Interviewer: The binder covers a patch of strands and loops on an archaeal protein, annotated as containing the C-terminal domain of the capsular polysaccharide assembling protein CapF.

The target is: MAKQSMKKVMDSLKGIKPAFRDRRGAIFDILDETIRHVGIIDSRPGSSRGNHYHKKATQWTYVISGKIRIYLRDAKDGKAKVKVVQLNEGEIIKLPPYTIHTIETVKKSKMLILTDVPRINNGYEYDTFRVKIA

The starting minibinder is: MTEEERRTDRRYYILVAKDFALDYFEALENGRPRKAAAAREYFREARAELSPEDRDLGFEGMEPEDAEELRRAYELLSR

Folding the sequences together gives this model.
């Protein structure tokens, strides 16, 4: 179950292709899900964030520009090996609940963070669980 | 465990130690001494799991000013 769950996370990485293109430019359809919160993160090269997971929220991470690495562990498997994926501009990944994630910024990056749980009334903080070193 | 897996694992724990170091100083700046103390302990635990040659990594790709700030944080927390 842990291996299959992480495989689904890693397989969710995809590049967003234009939905429509003409002389004016292109339209990109990033996500078609019910979203309760959207944020933008600008990150300097070499910075990292996270080392946490959520019990309720699904998070999607989309790279507007730059390059990041996301280190992933299954929060339900104390022996889970760390997996890593790299996201380039135009790529998105789905991080379901109980997915420990740490985002390393390889180049100056701008990313969208989308979640299906609101942040009103400290909802994010109460659903965010920092991972201790074993 | 493959060599690639070992390298990924080491990189991950180096990043985690860096995050706890930054958490420490953020907590101090926001007047949260209990949170700062916890972050310091977690930093020490993470750093103790790293081999000596790995303990000073985590600066790759950083702007020089950012790297200098992190080095100072590491020095203060490593005592």
């Amino acid at each position: 179950m842990a291996k299959q769950s992480m495989k689904k996370v890693m397989d969710s990485l995809k590049g967003i292709k234009p939905a429509f293109r003409d002389r004016r430019g292109a339209i990109f359809d990033i996500l078609d899900e019910t979203i309760r919160h959207v944020g933008i993160i600008d990150s300097r090269p070499g910075s990292s964030r996270g080392n946490h997971y959520h019990k309720k929220a699904t998070q999607w991470t989309y790279v507007i520009s730059g390059k990041i690495r996301i280190y992933l562990r299954d929060a339900k498997d104390g022996k889970a090996k760390v997996k890593v994926v790299q996201l380039n501009e135009g790529e998105i990944i789905k991080l379901p609940p109980y997915t420990i994630h740490t985002i390393e910024t390889v180049k100056k990056s701008k990313m969208l963070i989308l979640t299906d749980v609101p942040r009103i009334n400290n909802g994010y903080e109460y659903d965010t669980f920092r991972v201790k070193i074993a | 465990m493959t060599e690639e897996e070992r390298r990924t694992d080491r990189r991950y724990y180096i990043l985690v130690a860096k995050d706890f170091a930054l958490d420490y100083f953020e907590a101090l700046e926001n007047g949260r001494p209990r949170k700062a103390a916890a972050a310091r302990e977690y930093f020490r635990e993470a750093r103790a799991e790293l081999s000596p040659e790995d303990r000073d990594l985590g600066f790759e790709g950083m702007e020089p000013e950012d790297a200098e700030e992190l080095r100072r944080a590491y020095e203060l927390l490593s005592r």

How do they meet?

Designer: The binder's first helix lies across the strands, its second meets the target's tail, and its third reaches the target's R44. Every structure and outcome here is a prediction, with no measured affinity behind it. Each round edits the best binder so far, the template.

Interviewer: In the first helix, E5 forms a salt bridge with the target's K81. With E5S, would predicted binding suffer?

Designer: Yes, it would. Serine keeps no stable contact, probably being too short and lacking the charge to pair with lysine.

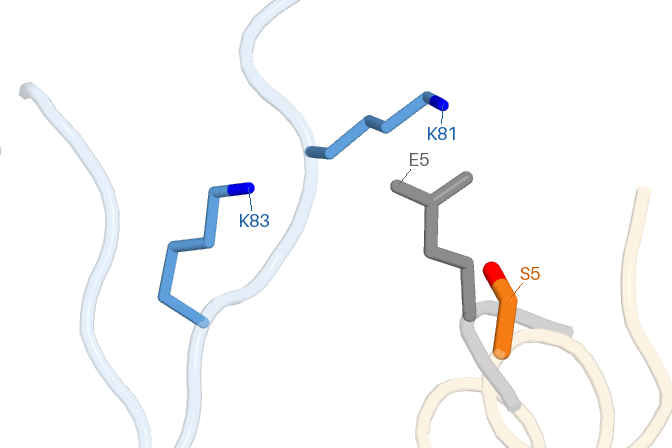
E5S near target K81 and K83, with the old side chain gray, the new one orange and target residues blue. These views use one predicted model apiece and draw its polar contacts as dashes; only those that persist from model to model count as bonds in the text.

Interviewer: K18 hydrogen-bonds to the target's G46 backbone, and F20 rests against its R130. Might K18T/F20D be expected to bind more poorly?

Designer: Yes, poorer binding is expected. D20 gains a salt bridge to R130, but T18 loses its hold, and the binder's D19 drops its hydrogen bond to target S48. Neither edit can be blamed alone.

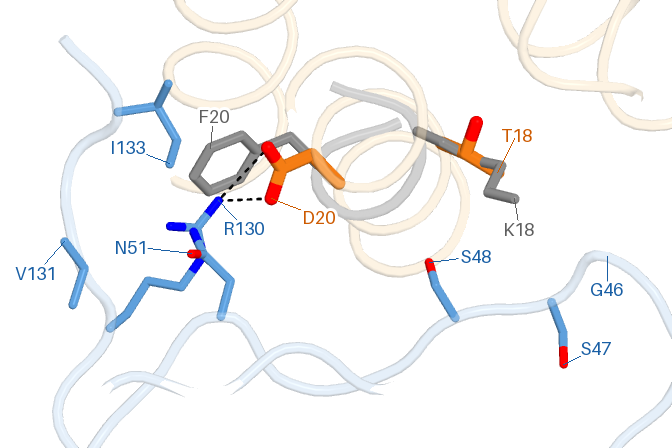
K18T/F20D near target G46, S48 and R130.

Interviewer: V16 touches the target's N51 and I133, while Y42, in the second helix, hydrogen-bonds to its K132. Is V16E/Y42I a predicted improvement?

Designer: No, a large step backward, with no reliable docked arrangement. Burying a charge beside I133 may be costly, though the edits aren't separated.

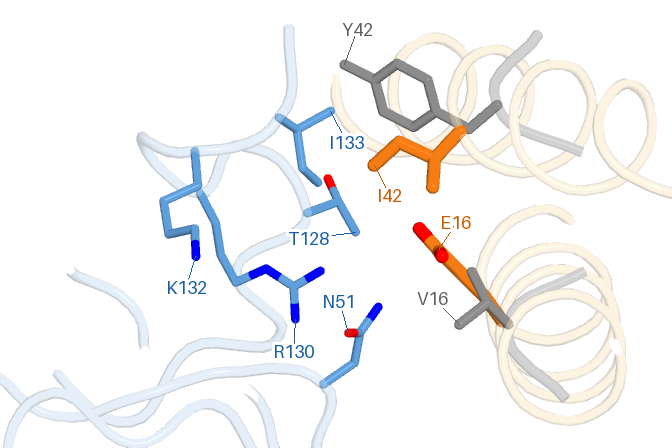
V16E/Y42I near target N51, K132 and I133.

Interviewer: T8 sits against the target's Y71, V82 and V84. Up, down or flat: where does T8V send predicted binding?

Designer: Up, and it enters the template. Valine touches the same residues. It resembles threonine with a methyl replacing the hydroxyl, which likely suits this greasy patch.

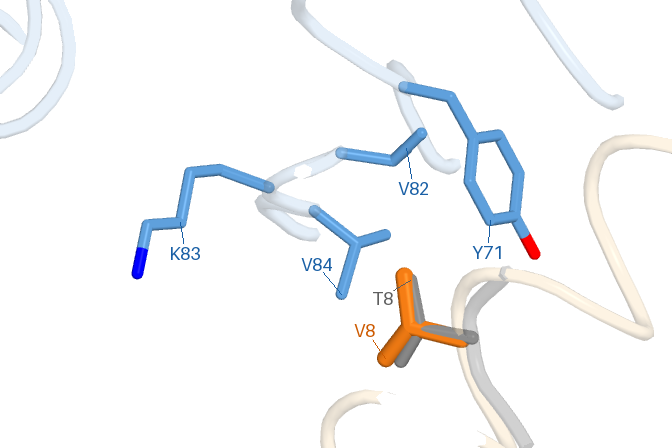
T8V near target Y71, V82 and V84.

Interviewer: Y12 hydrogen-bonds to the target's N51 and R73 and leans on Y71 and V82. Would Y12R hurt modelled binding?

Designer: Yes, badly; the binder finds no convincing placement. Losing the ring and putting positive charge beside R73 are plausible causes.

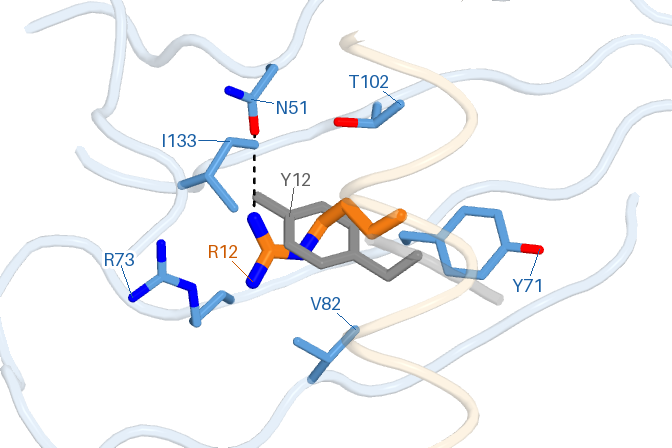
Y12R near target N51, Y71, R73 and V82.

Interviewer: L15 nestles against the target's Y71 and E104. Should we expect L15Y to bind more poorly?

Designer: Yes, much more poorly. Tyrosine hydrogen-bonds to E104 and, through its backbone, to target S48, but leaves Y71, while the binder's D19 loses its bond to S48. The ring may be too bulky.

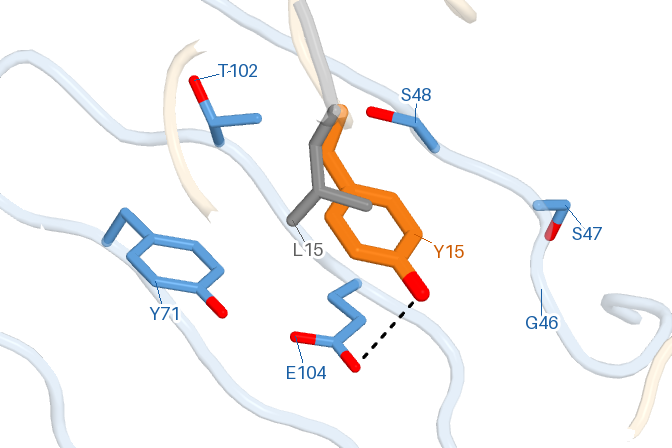
L15Y near target S48, Y71 and E104.

Interviewer: Back to Y12, with its bonds to target N51 and R73. Is Y12W predicted to beat the template?

Designer: Yes, an improvement, and it is carried forward. Tryptophan gives up those bonds for one to target T102, still lying against Y71, R73 and V82. A broad aromatic face seems to matter more than tyrosine's hydroxyl.

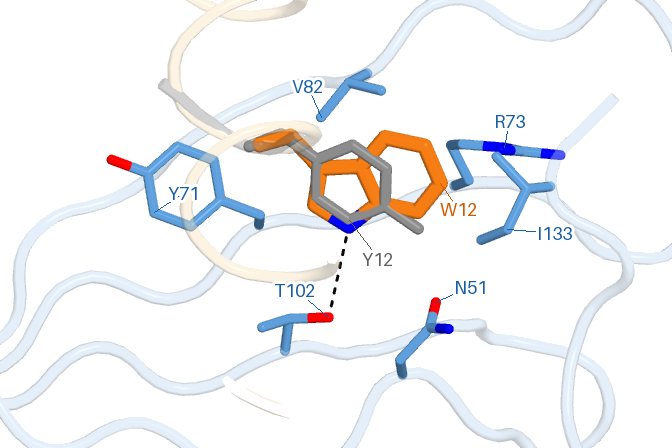
Y12W near target Y71, R73, V82 and T102.

Interviewer: With W12 in place, L15 still touches target Y71 and E104. Is the prediction for L15Y up, down or flat?

Designer: Sharply down. Tyrosine again bonds to E104 and leaves Y71, and the binder's D19 comes off target S48. The new neighbour apparently makes no room for it.

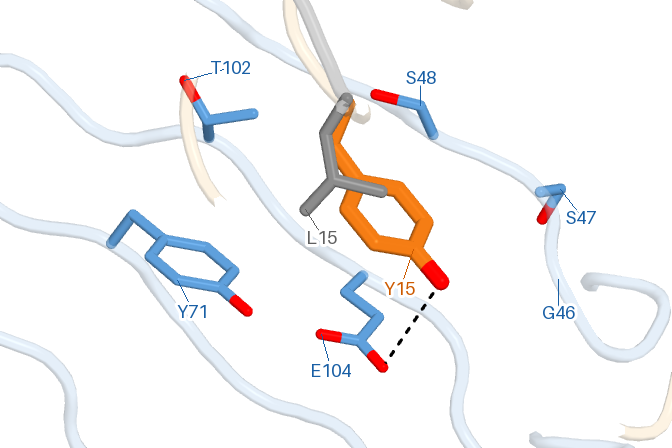
L15Y on the W12 template, near target S48, Y71 and E104.

Interviewer: D23, in the first helix, now only grazes the target's R130. Would computed binding suffer with D23R?

Designer: Yes. Arginine brings its positive charge close to R130, so repulsion is the likely reason. Even a marginal position can carry a penalty.

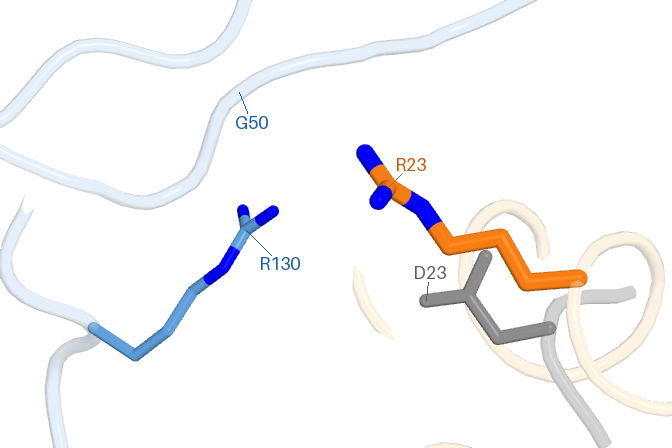
D23R near target G50 and R130.

Interviewer: K18 still bonds to the target's G46 backbone. Is K18E expected to bind less well?

Designer: Yes, far less well. Glutamate hardly reaches G46. Lysine presumably donates a hydrogen bond to the backbone carbonyl, which a carboxylate cannot do.

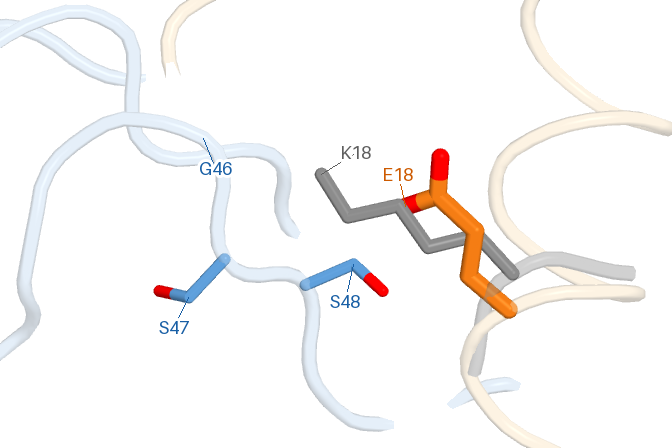
K18E near target G46, S47 and S48.

Interviewer: E5 still pairs with the target's K81. Do the predictions make E5Q an improvement?

Designer: No, a step backward. Glutamine stays against K81 and bonds to the target's V82 backbone, but the salt bridge is gone. Taken with serine, this suggests charge matters beyond reach alone.

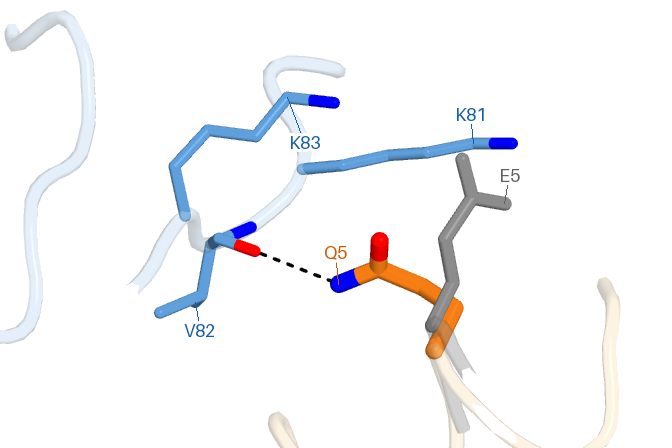
E5Q near target K81 and V82.

Interviewer: L15 touches target Y71 and E104, and D19 hydrogen-bonds to target S48. Up, down or flat for L15Y/D19Q in the models?

Designer: Far down, without a trustworthy bound structure. L15Y already fares badly alone, so we learn only that glutamine at 19 doesn't rescue it.

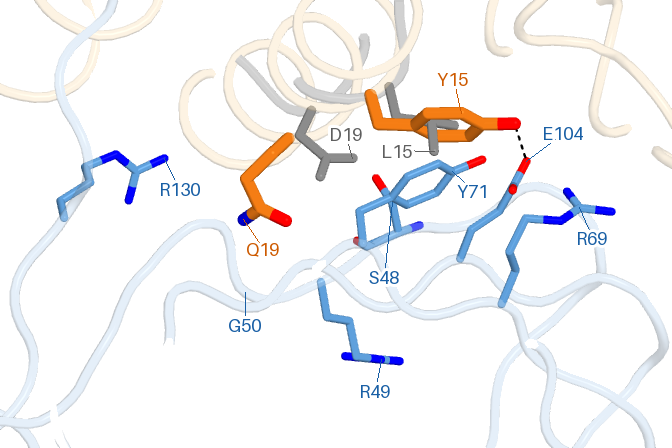
L15Y/D19Q near target S48, Y71 and E104.

Interviewer: V8 lies on the target's Y71, V82 and V84, and F20 on its R130. Would V8F/F20I weaken predicted binding?

Designer: Yes, greatly. F8 keeps only V84, and I20 makes no lasting contact. Phenylalanine may be too big for valine's niche, though either edit could be responsible.

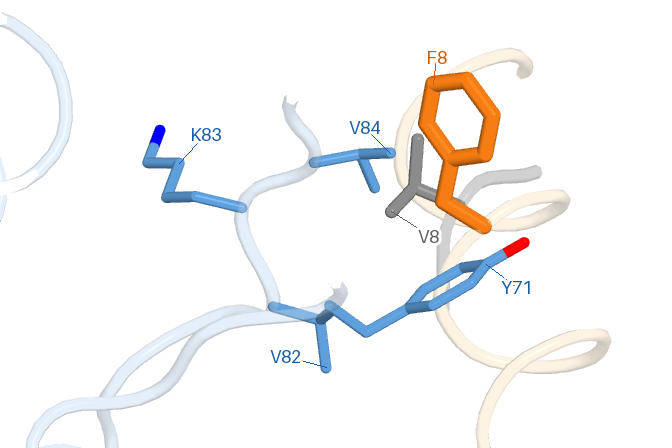
V8F near target Y71, V82 and V84.

Interviewer: In the second helix, Y42 now rests on target R130 and E45 on target I133. Might Y42E/E45A be expected to bind more poorly?

Designer: No, it should bind better, and both edits join the template. E42 lies against the target's K132 and A134 and hydrogen-bonds to the backbone of I133 and A134, while A45 touches both I133 and A134. The helix seems to fit the tail more closely, but the credit belongs to the pair.

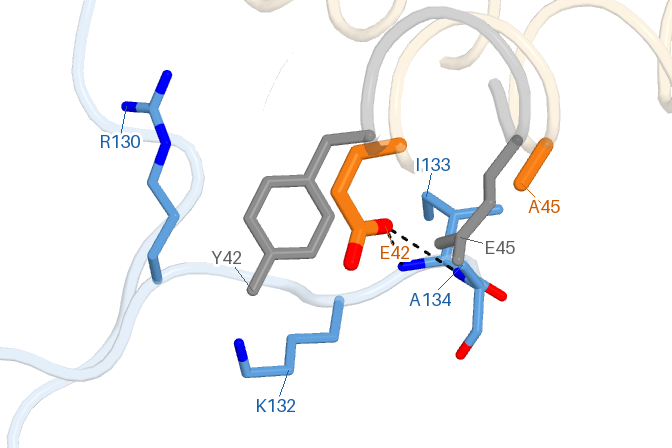
Y42E/E45A near target R130, K132, I133 and A134.

Interviewer: L15 contacts target Y71 and E104, and the new A45 contacts target I133 and A134. Is L15M/A45P a predicted advance?

Designer: No, a major setback. Methionine keeps leucine's partners, but P45 loses A134, and the binder's D19 loses contacts with target S48 and N51. Proline may distort the helix, although its effect isn't isolated.

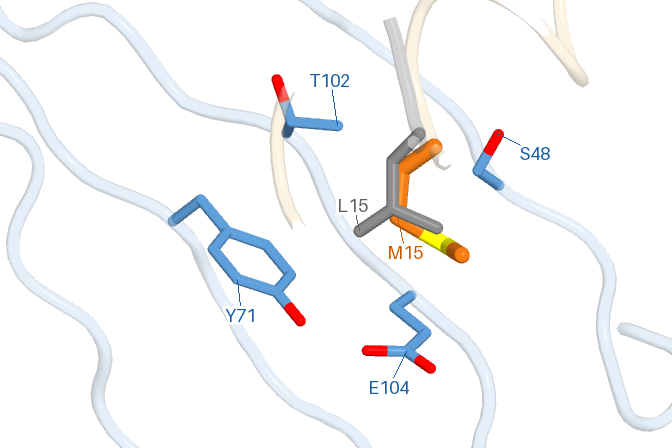
L15M near target S48, Y71 and E104.

Interviewer: On this template, with L15 against target Y71 and E104, does L15Y move predicted binding up, down or nowhere?

Designer: Steeply down. Tyrosine keeps Y71 this time and bonds to E104, so losing Y71 can't be the whole explanation. As in rounds six and eight, the binder's R11 ends up near the like-charged target R69 and D19 loosens its contact with S48. The ring probably disturbs its neighbours.

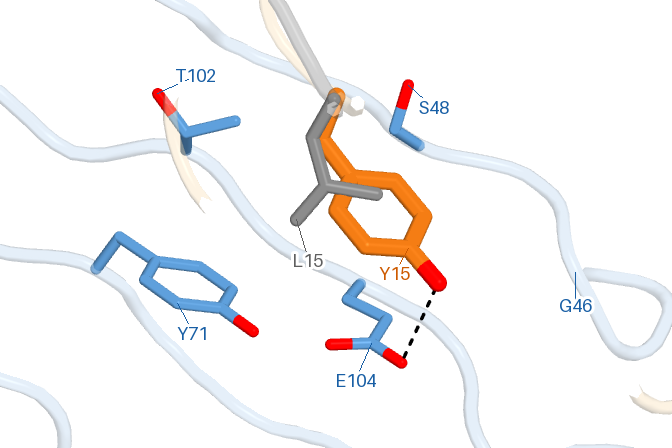
L15Y on the E42/A45 template, near target S48, Y71 and E104.

Interviewer: A45 sits against the target's I133 and A134. With A45K, would modelled binding suffer?

Designer: Yes, severely. Lysine bonds to the I133 backbone, but both it and the binder's E41 lose A134. A long side chain may crowd the tail, though the contacts don't fully explain so large a drop.

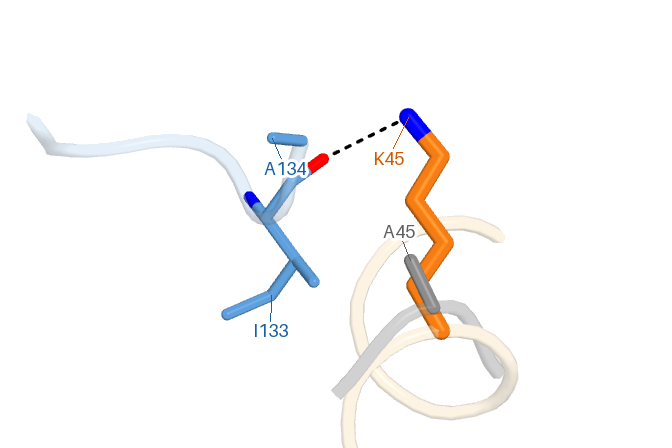
A45K near target I133 and A134.

Interviewer: Which design comes out best overall?

Designer: The one carrying T8V/Y12W/Y42E/E45A. It is predicted to bind far better than the start, with a confidently modelled interface.

Its sequence is: MTEEERRVDRRWYILVAKDFALDYFEALENGRPRKAAAAREEFRAARAELSPEDRDLGFEGMEPEDAEELRRAYELLSR

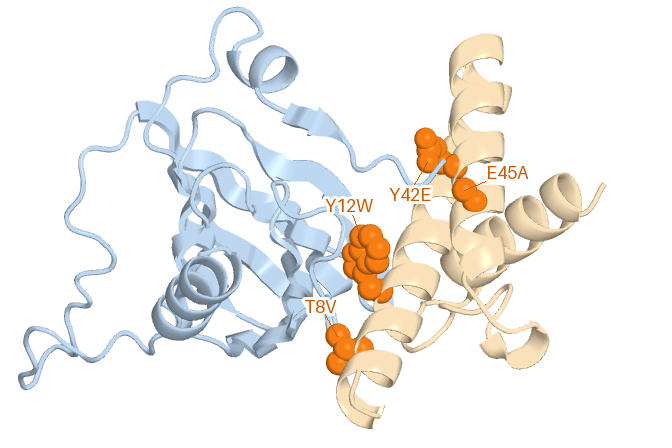
The final complex, with the target pale blue, the binder pale orange and side chains that differ from the start as orange spheres.

Interviewer: What does this target want from a binder?

Designer: The predictions favor a nonpolar core on the first helix: compact valine at 8, tryptophan at 12 and leucine at 15, all around the target's Y71, with V16 against its I133. Around that core they favor glutamate at 5 for target K81 and lysine at 18 for the G46 backbone. The best design also retains R11 for target E104, D19 for S48 and N51, D23 for R130, and acidic third-helix residues for R44. On the second helix, they favor glutamate at 42 together with a small alanine at 45, holding the target's tail.

They disfavor arginine at 12 or 23, beside the target's own arginines, as well as a neutral residue at 5, glutamate at 18, lysine at 45, and tyrosine at 15, whose added hydrogen bond never makes up for its apparent poor fit.